A minibinder against a bacterial nuclear transport factor 2 family protein

The target was a bacterial protein of the nuclear transport factor 2 family, or possibly a single domain of that protein.

Target sequence: MEQNEIIETSKNYPLAFKSMDVSLIDVFFAKNATKTGFMYNYESGSWMDISTVEITEIKNWVTDYNKSDIMPDSEAKVEILDQQDRIAVVKVEMDWAPNRKGCDYLFLVKEDTWLIDKILWQSIL

The site combined aromatic and acidic side chains on the target's helices with residues from neighbouring strands and loops. The design set against it was a minibinder of 66 residues.

Starting binder sequence: SLSDYDIRLEVERRDDIARVTGFLYDKSGELVASVPFVYDREEVEASLGFARMQAAQYFATVLARQ

Modelled complex:
Amino acid sequence: MEQNEIIETSKNYPLAFKSMDVSLIDVFFAKNATKTGFMYNYESGSWMDISTVEITEIKNWVTDYNKSDIMPDSEAKVEILDQQDRIAVVKVEMDWAPNRKGCDYLFLVKEDTWLIDKILWQSIL
Amino acid sequence: SLSDYDIRLEVERRDDIARVTGFLYDKSGELVASVPFVYDREEVEASLGFARMQAAQYFATVLARQ
Repeated sequence: MEQNEIIETSKNYPLAFKSMDVSLIDVFFAKNATKTGFMYNYESGSWMDISTVEITEIKNWVTDYNKSDIMPDSEAKVEILDQQDRIAVVKVEMDWAPNRKGCDYLFLVKEDTWLIDKILWQSIL
Repeated sequence: SLSDYDIRLEVERRDDIARVTGFLYDKSGELVASVPFVYDREEVEASLGFARMQAAQYFATVLARQ
């Protein structure tokens, strides 16, 4: 039961983008959740500095991300890496666009339900 | 925070590639930063949501340094 909820919460991250459903962010993310990571800049041929964005920007992206049907029909691969009573670490692998695979490490917290509190990620070259 | 700014995309198509440039404007309409990305020409329209997300993440790094 707990593991099923952790997996379901984690799947709703890429599903929110695929379905462009902001309510999935409101339901499955902690109030002050953030996404932090490293993007590769192909024009400069170098990594950008670490960026942190807050839940409001994530919601902005979700609103229209997939309106041109850019995300493939593949399912997210979700793997619980570690689980304690009140925290969990989950690896989510997903195709975000053609030739743009994503690997995101989700850090979940248990409040009334399991929620995504932090995403740590990088571009996969 | 990015909520105080406006991000606009412009697409330039050439031969077999397309360049998508993100522009970051402040509240007064002044240009703060820009970032280009390159896509296959056939895929650029479908990639605009991804490009907006990439631009936003780049601009988050720019604003963090100020």

All structures and binding changes described here were computed predictions, not experimental observations.

At the outset, the binder's helix supplied most of the contacts. Its F50 lay against target Y65, W96, A97 and R100, its M53 against target W61 and Y65, and its A56 against target W61. Binder Q54, Q57, Y58 and T61 extended the interface towards target M39, M48, D49 and S51, and binder R65 formed a salt bridge with target D49. Outside the helix, binder L2 rested on target E57, while the binder's strand residues R19, P36 and V38 gathered around target E43. Each variant was made from the current lead, meaning the best design up to that point, and compared with it.

Replacing Q with G at position 57, in the binder's helix, yielded a variant predicted to grip the target about as firmly as the starting design. The glutamine had lain against target M39, W61 and W121, whereas glycine only grazed target S51. New contacts, from binder F37 to target N41 and M48 and from binder A46 to target I70, may have offset the loss. The replacement was not kept.

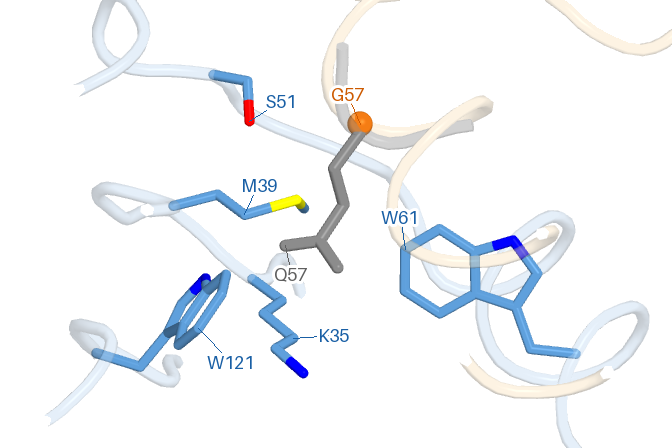
Q to G at binder position 57 near target M39, S51, W61 and W121, with the old side chain in gray, the new residue in orange and target residues in blue. These views use one predicted model apiece and draw its polar contacts as dashes; the text counts only contacts that most of the models share.

Versus the current lead, Q to V at helix position 54 bound about equally well in the prediction. Valine met target M39 as glutamine had, suggesting that this contact did not require an amide. Binder V38 gained a backbone hydrogen bond to target E43, but binder R19 and P36 lost their hold on that residue, and binder Q57 left target W121. The lead was unchanged.

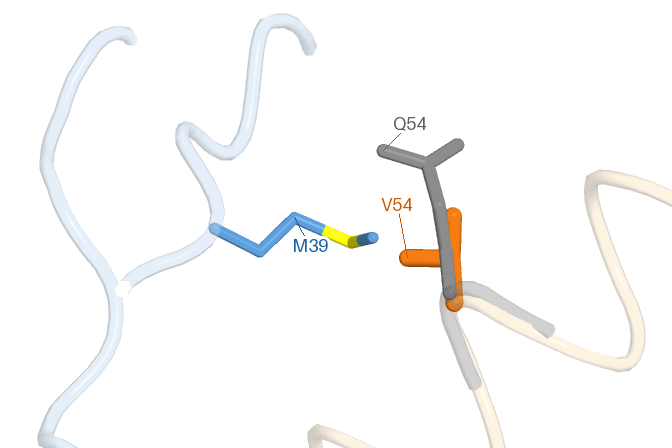
Q to V at binder position 54, beside target M39.

S to N at position 28, in a binder loop, was predicted to be roughly on par with the current lead. Neither small polar residue made lasting contact with the target, which probably explained the indifference. Serine was retained.

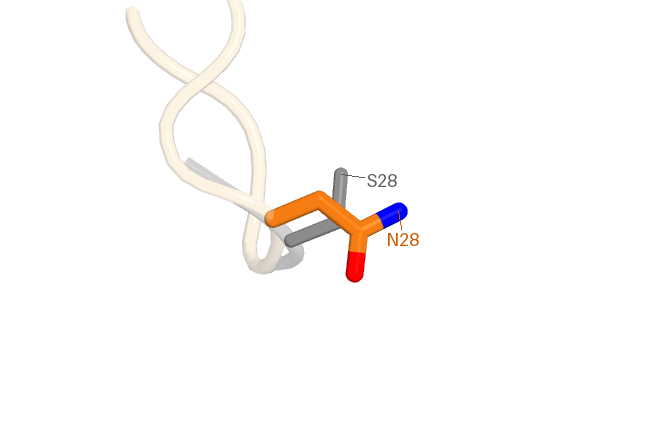
S to N at binder position 28, with no target residue near enough to be drawn.

A to K at helix position 56 yielded a binder expected to grip the target less firmly than the current lead. Alanine had set its methyl group against target W61, and the lysine variant could not be placed on the target with confidence. A long side chain may have been too much for that space, even with the opposite charge of target E57 nearby. The variant was dropped.

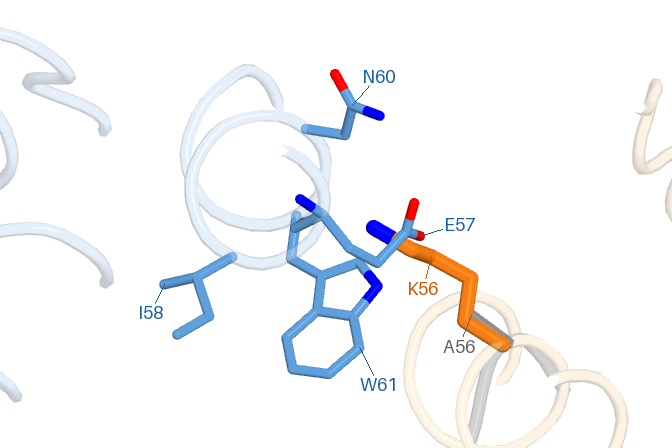
A to K at binder position 56, laid onto the earlier design's pose, with target E57, I58, N60 and W61.

Against the current lead, A to M at position 56 was computed to bind worse. No reliable bound arrangement replaced the one in which alanine met target W61. Since methionine is uncharged, size seemed a likelier common cause than charge for the results with lysine and methionine. The lead stayed as it was.

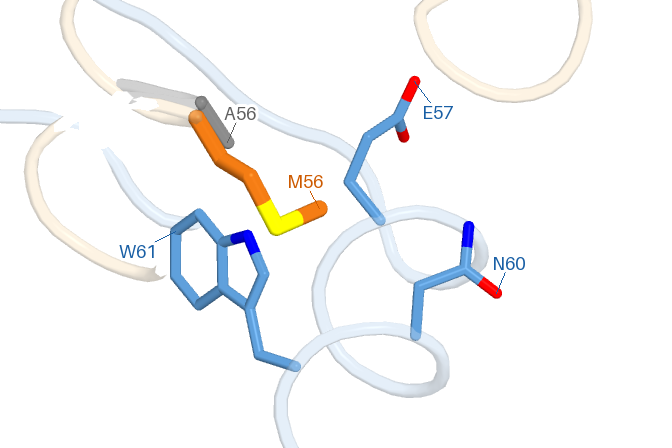
A to M at binder position 56, with target E57, N60 and W61.

G to W at helix position 49 gave what was predicted to be a poorer binder than the current lead. Glycine had only brushed target Y65, and the variant's position on the target was uncertain. Glycine lets a helix approach another surface closely, so the light contact may have reflected a tight clearance with no room for an indole ring. Glycine remained.

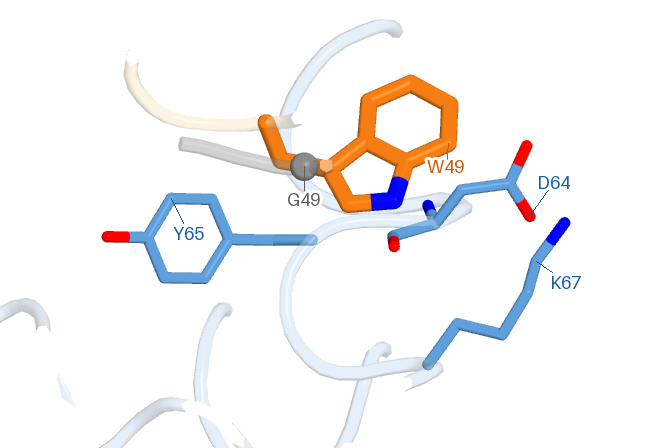
G to W at binder position 49, with target D64, Y65 and K67.

M to F at helix position 53 produced a binder modelled as holding the target less firmly than the current lead. Methionine had nestled against target W61 and Y65, while the variant had no trustworthy fit. Both side chains are hydrophobic, but a flexible thioether can adapt to neighbouring aromatic rings in ways that a rigid phenyl group perhaps could not. The replacement was discarded.

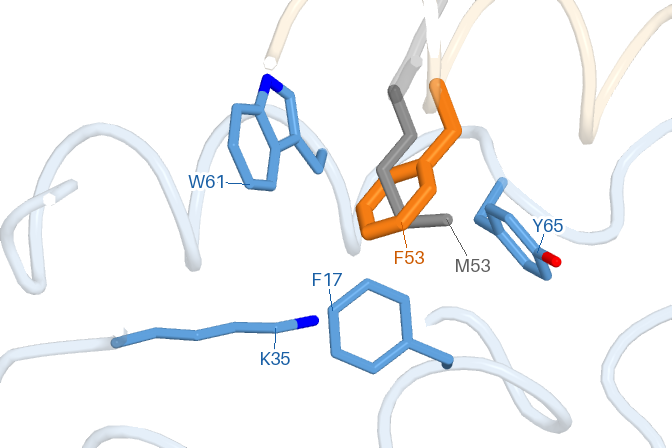
M to F at binder position 53, with target F17, K35, W61 and Y65.

Versus the current lead, a variant combining L to H at loop position 2 with V to N at strand position 35 was predicted to bind worse. Binder L2 had rested on target E57 and binder V35 had skimmed target N41, but the new contacts could not be established. Both replacements exchanged an aliphatic side chain for a polar one, and their effects could not be separated. Neither was kept.

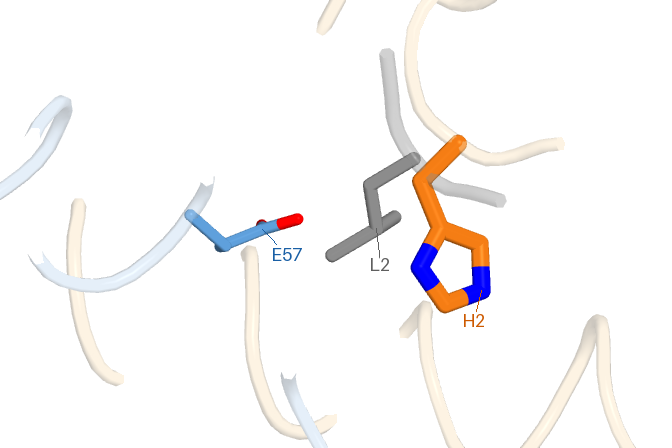
L to H at binder position 2, beside target E57.

R to T at strand position 19, together with T to S at helix position 61, gave a predicted improvement on the current lead. Binder T19 had no lasting partner in place of the arginine's salt bridge to target E43, while binder S61 lay against target D49 and S51 as threonine had. Binder F37 gained contact with target N41, and binder Q57 lost contact with target M39. These shifts did not clearly explain the gain, and neither replacement could be credited alone, although the salt bridge appeared dispensable. Both were carried forward in the new lead.

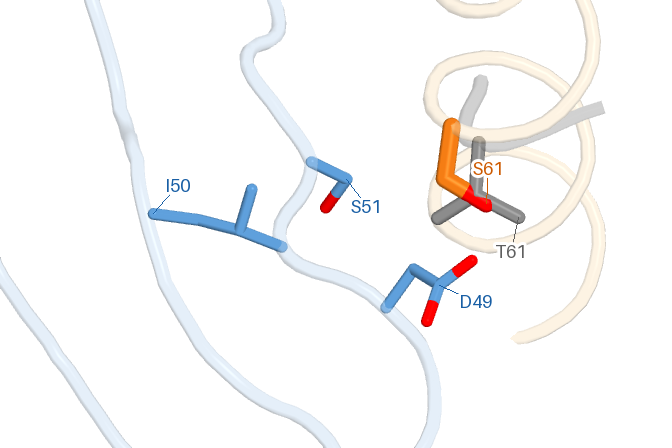
T to S at binder position 61, with target D49, I50 and S51.

F to A at helix position 50 yielded a binder predicted to grip the target far less firmly than the current lead. The phenyl ring had spanned target Y65, W96, A97 and R100, and without it no convincing complex emerged. A methyl group could cover little of this largely aromatic patch, so the ring was probably a principal anchor. Phenylalanine stayed.

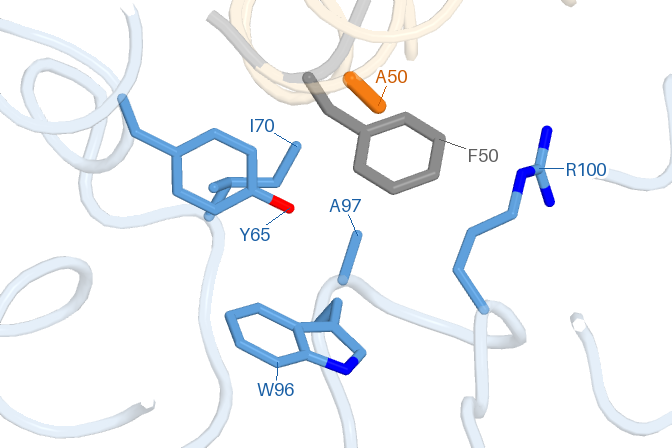
F to A at binder position 50, with target Y65, I70, W96, A97 and R100.

Compared with the current lead, M to Y at position 53 bound far worse in the prediction. Methionine's fit against target W61 and Y65 gave way to an uncertain placement of the binder. Tyrosine shared phenylalanine's rigidity and added a hydroxyl group, which would be costly to bury without a partner. It was not adopted.

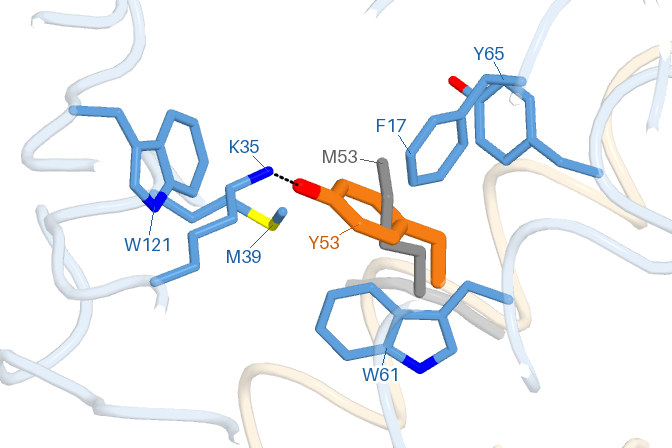
M to Y at binder position 53, with target F17, M39, W61, Y65 and W121.

M to W at position 53 was expected to make a far poorer binder than the current lead. Here too, no dependable contacts replaced those with target W61 and Y65. With phenylalanine, tyrosine and tryptophan all disfavoured, this aromatic recess appeared to need a slender, pliable side chain rather than another ring. Methionine was retained.

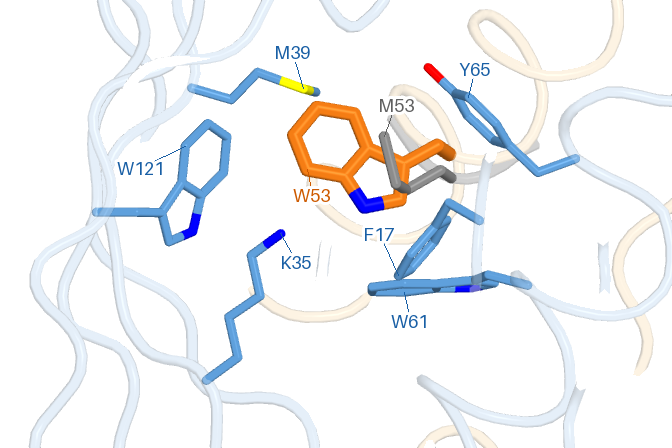
M to W at binder position 53, with target F17, M39, W61, Y65 and W121.

Y to D at position 39, in the binder's third strand, yielded a variant computed to hold the target much less firmly than the current lead. Tyrosine had made only glancing contact with target R100, and the variant could not be positioned reliably. So slight a contact did not explain so large a loss. The tyrosine may have supported the binder's own fold, and aspartate is generally ill suited to strands. The variant was set aside.

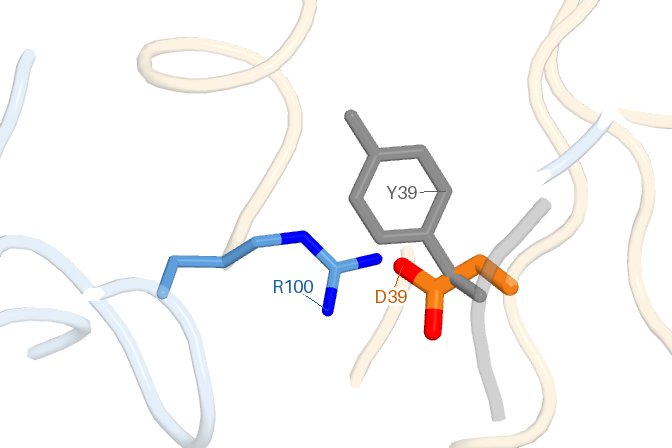
Y to D at binder position 39, laid onto the earlier design's pose, beside target R100.

Versus the current lead, L to K at loop position 2 was predicted to bind far worse. Leucine had leaned on target E57, and although lysine offered a complementary charge, no credible bound arrangement resulted. Nonpolar contact may have mattered more here than charge pairing, a reading also consistent with the earlier variant containing histidine at this position. Leucine was kept.

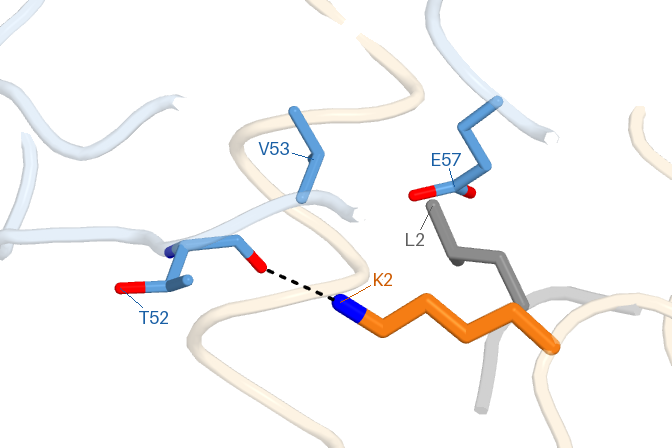
L to K at binder position 2, with target T52, V53 and E57.

A to H at helix position 60 gave, by prediction, a much poorer binder than the current lead. Alanine had lightly touched the target strand at S51, T52 and V53, whereas the variant's placement was unresolved. The helix probably passed too close to that strand to admit an imidazole ring. The lead was unchanged.

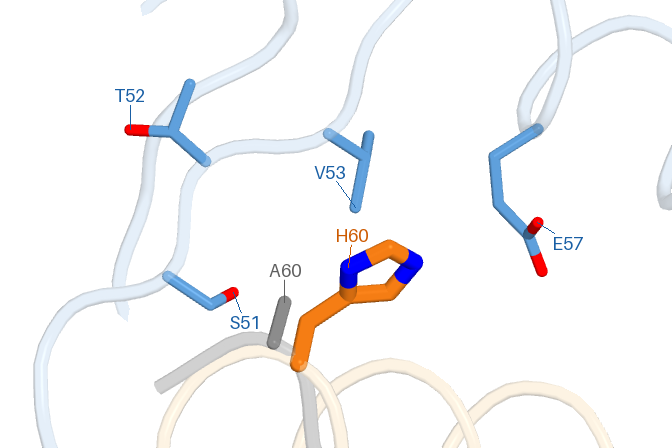
A to H at binder position 60, with target S51, T52, V53 and E57.

Q to T at helix position 57 yielded a binder predicted to grip the target more firmly than the current lead. In that lead, glutamine had contacted target W61 and W121. Threonine settled against target M39 instead, and binder R65 gained close contact with target D49. Since glycine had earlier cost nothing overall, the glutamine's reach seemed to offer little net benefit, while a short, branched side chain may have supplied useful nonpolar contact with less polar surface to bury. This variant became the lead.

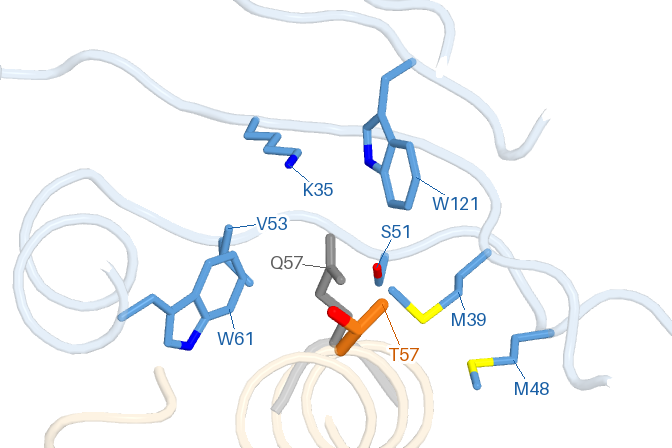
Q to T at binder position 57, with target M39, M48, W61 and W121.

Against the current lead, A to S at helix position 56 was computed to bind far better. Serine preserved alanine's contact with target W61, added contact with target E57, and formed hydrogen bonds to both. Elsewhere, binder R52 gained a salt bridge to target E57, binder S1 a hydrogen bond to target E54, and binder V38 a backbone hydrogen bond to target E43. Binder R65 lost its extra contact with target D49 but retained the salt bridge. A small hydroxyl group apparently reached polar partners in a space too confined for lysine or methionine. The replacement was kept.

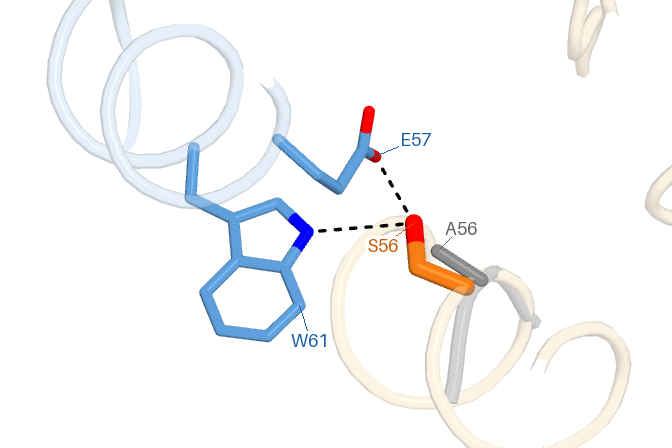
A to S at binder position 56, with target E57 and W61.

The best design overall thus carried R to T at position 19, A to S at position 56, Q to T at position 57 and T to S at position 61. It was predicted to bind far better than the starting design, and its interface was modelled with confidence.

Final binder sequence: SLSDYDIRLEVERRDDIATVTGFLYDKSGELVASVPFVYDREEVEASLGFARMQASTYFASVLARQ

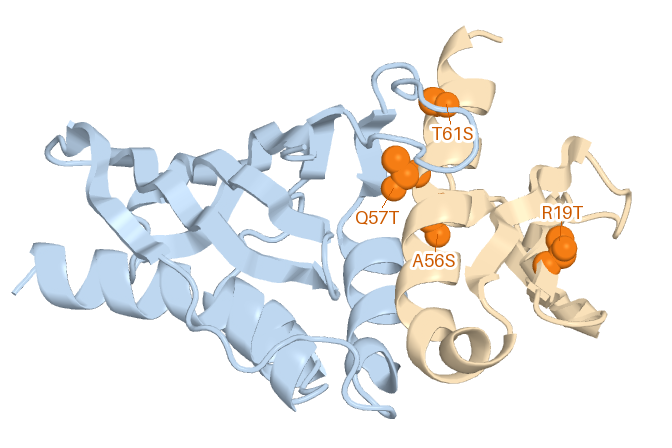
The whole final complex, with the target in pale blue, the binder in pale orange and the side chains that differ from the start as orange spheres.

The predictions favoured a binder helix with a hydrophobic centre and small side chains beside it. That centre consisted of an aromatic ring at position 50, against target M39, Y65, W96 and R100, and a flexible methionine at position 53, among target F17, M39, W61, Y65 and W96. Position 56 was best served by serine, hydrogen bonded to target E57 and W61, and position 57 by a compact threonine against target M39 and M48. At the margins, the favoured design kept leucine at position 2, laid binder F37 and Y58 on target M48, and paired binder R52 and R65 with target E57 and D49 respectively.

The replacements to avoid, according to the predictions, were bulky side chains at binder positions 49, 56 and 60, aromatic rings at position 53, loss of the ring at position 50, lysine at position 2 and aspartate at position 39. The target appeared to favour a helix that could lie close, fill its aromatic patch without crowding it, and offer polar partners to the acidic residues at the rim.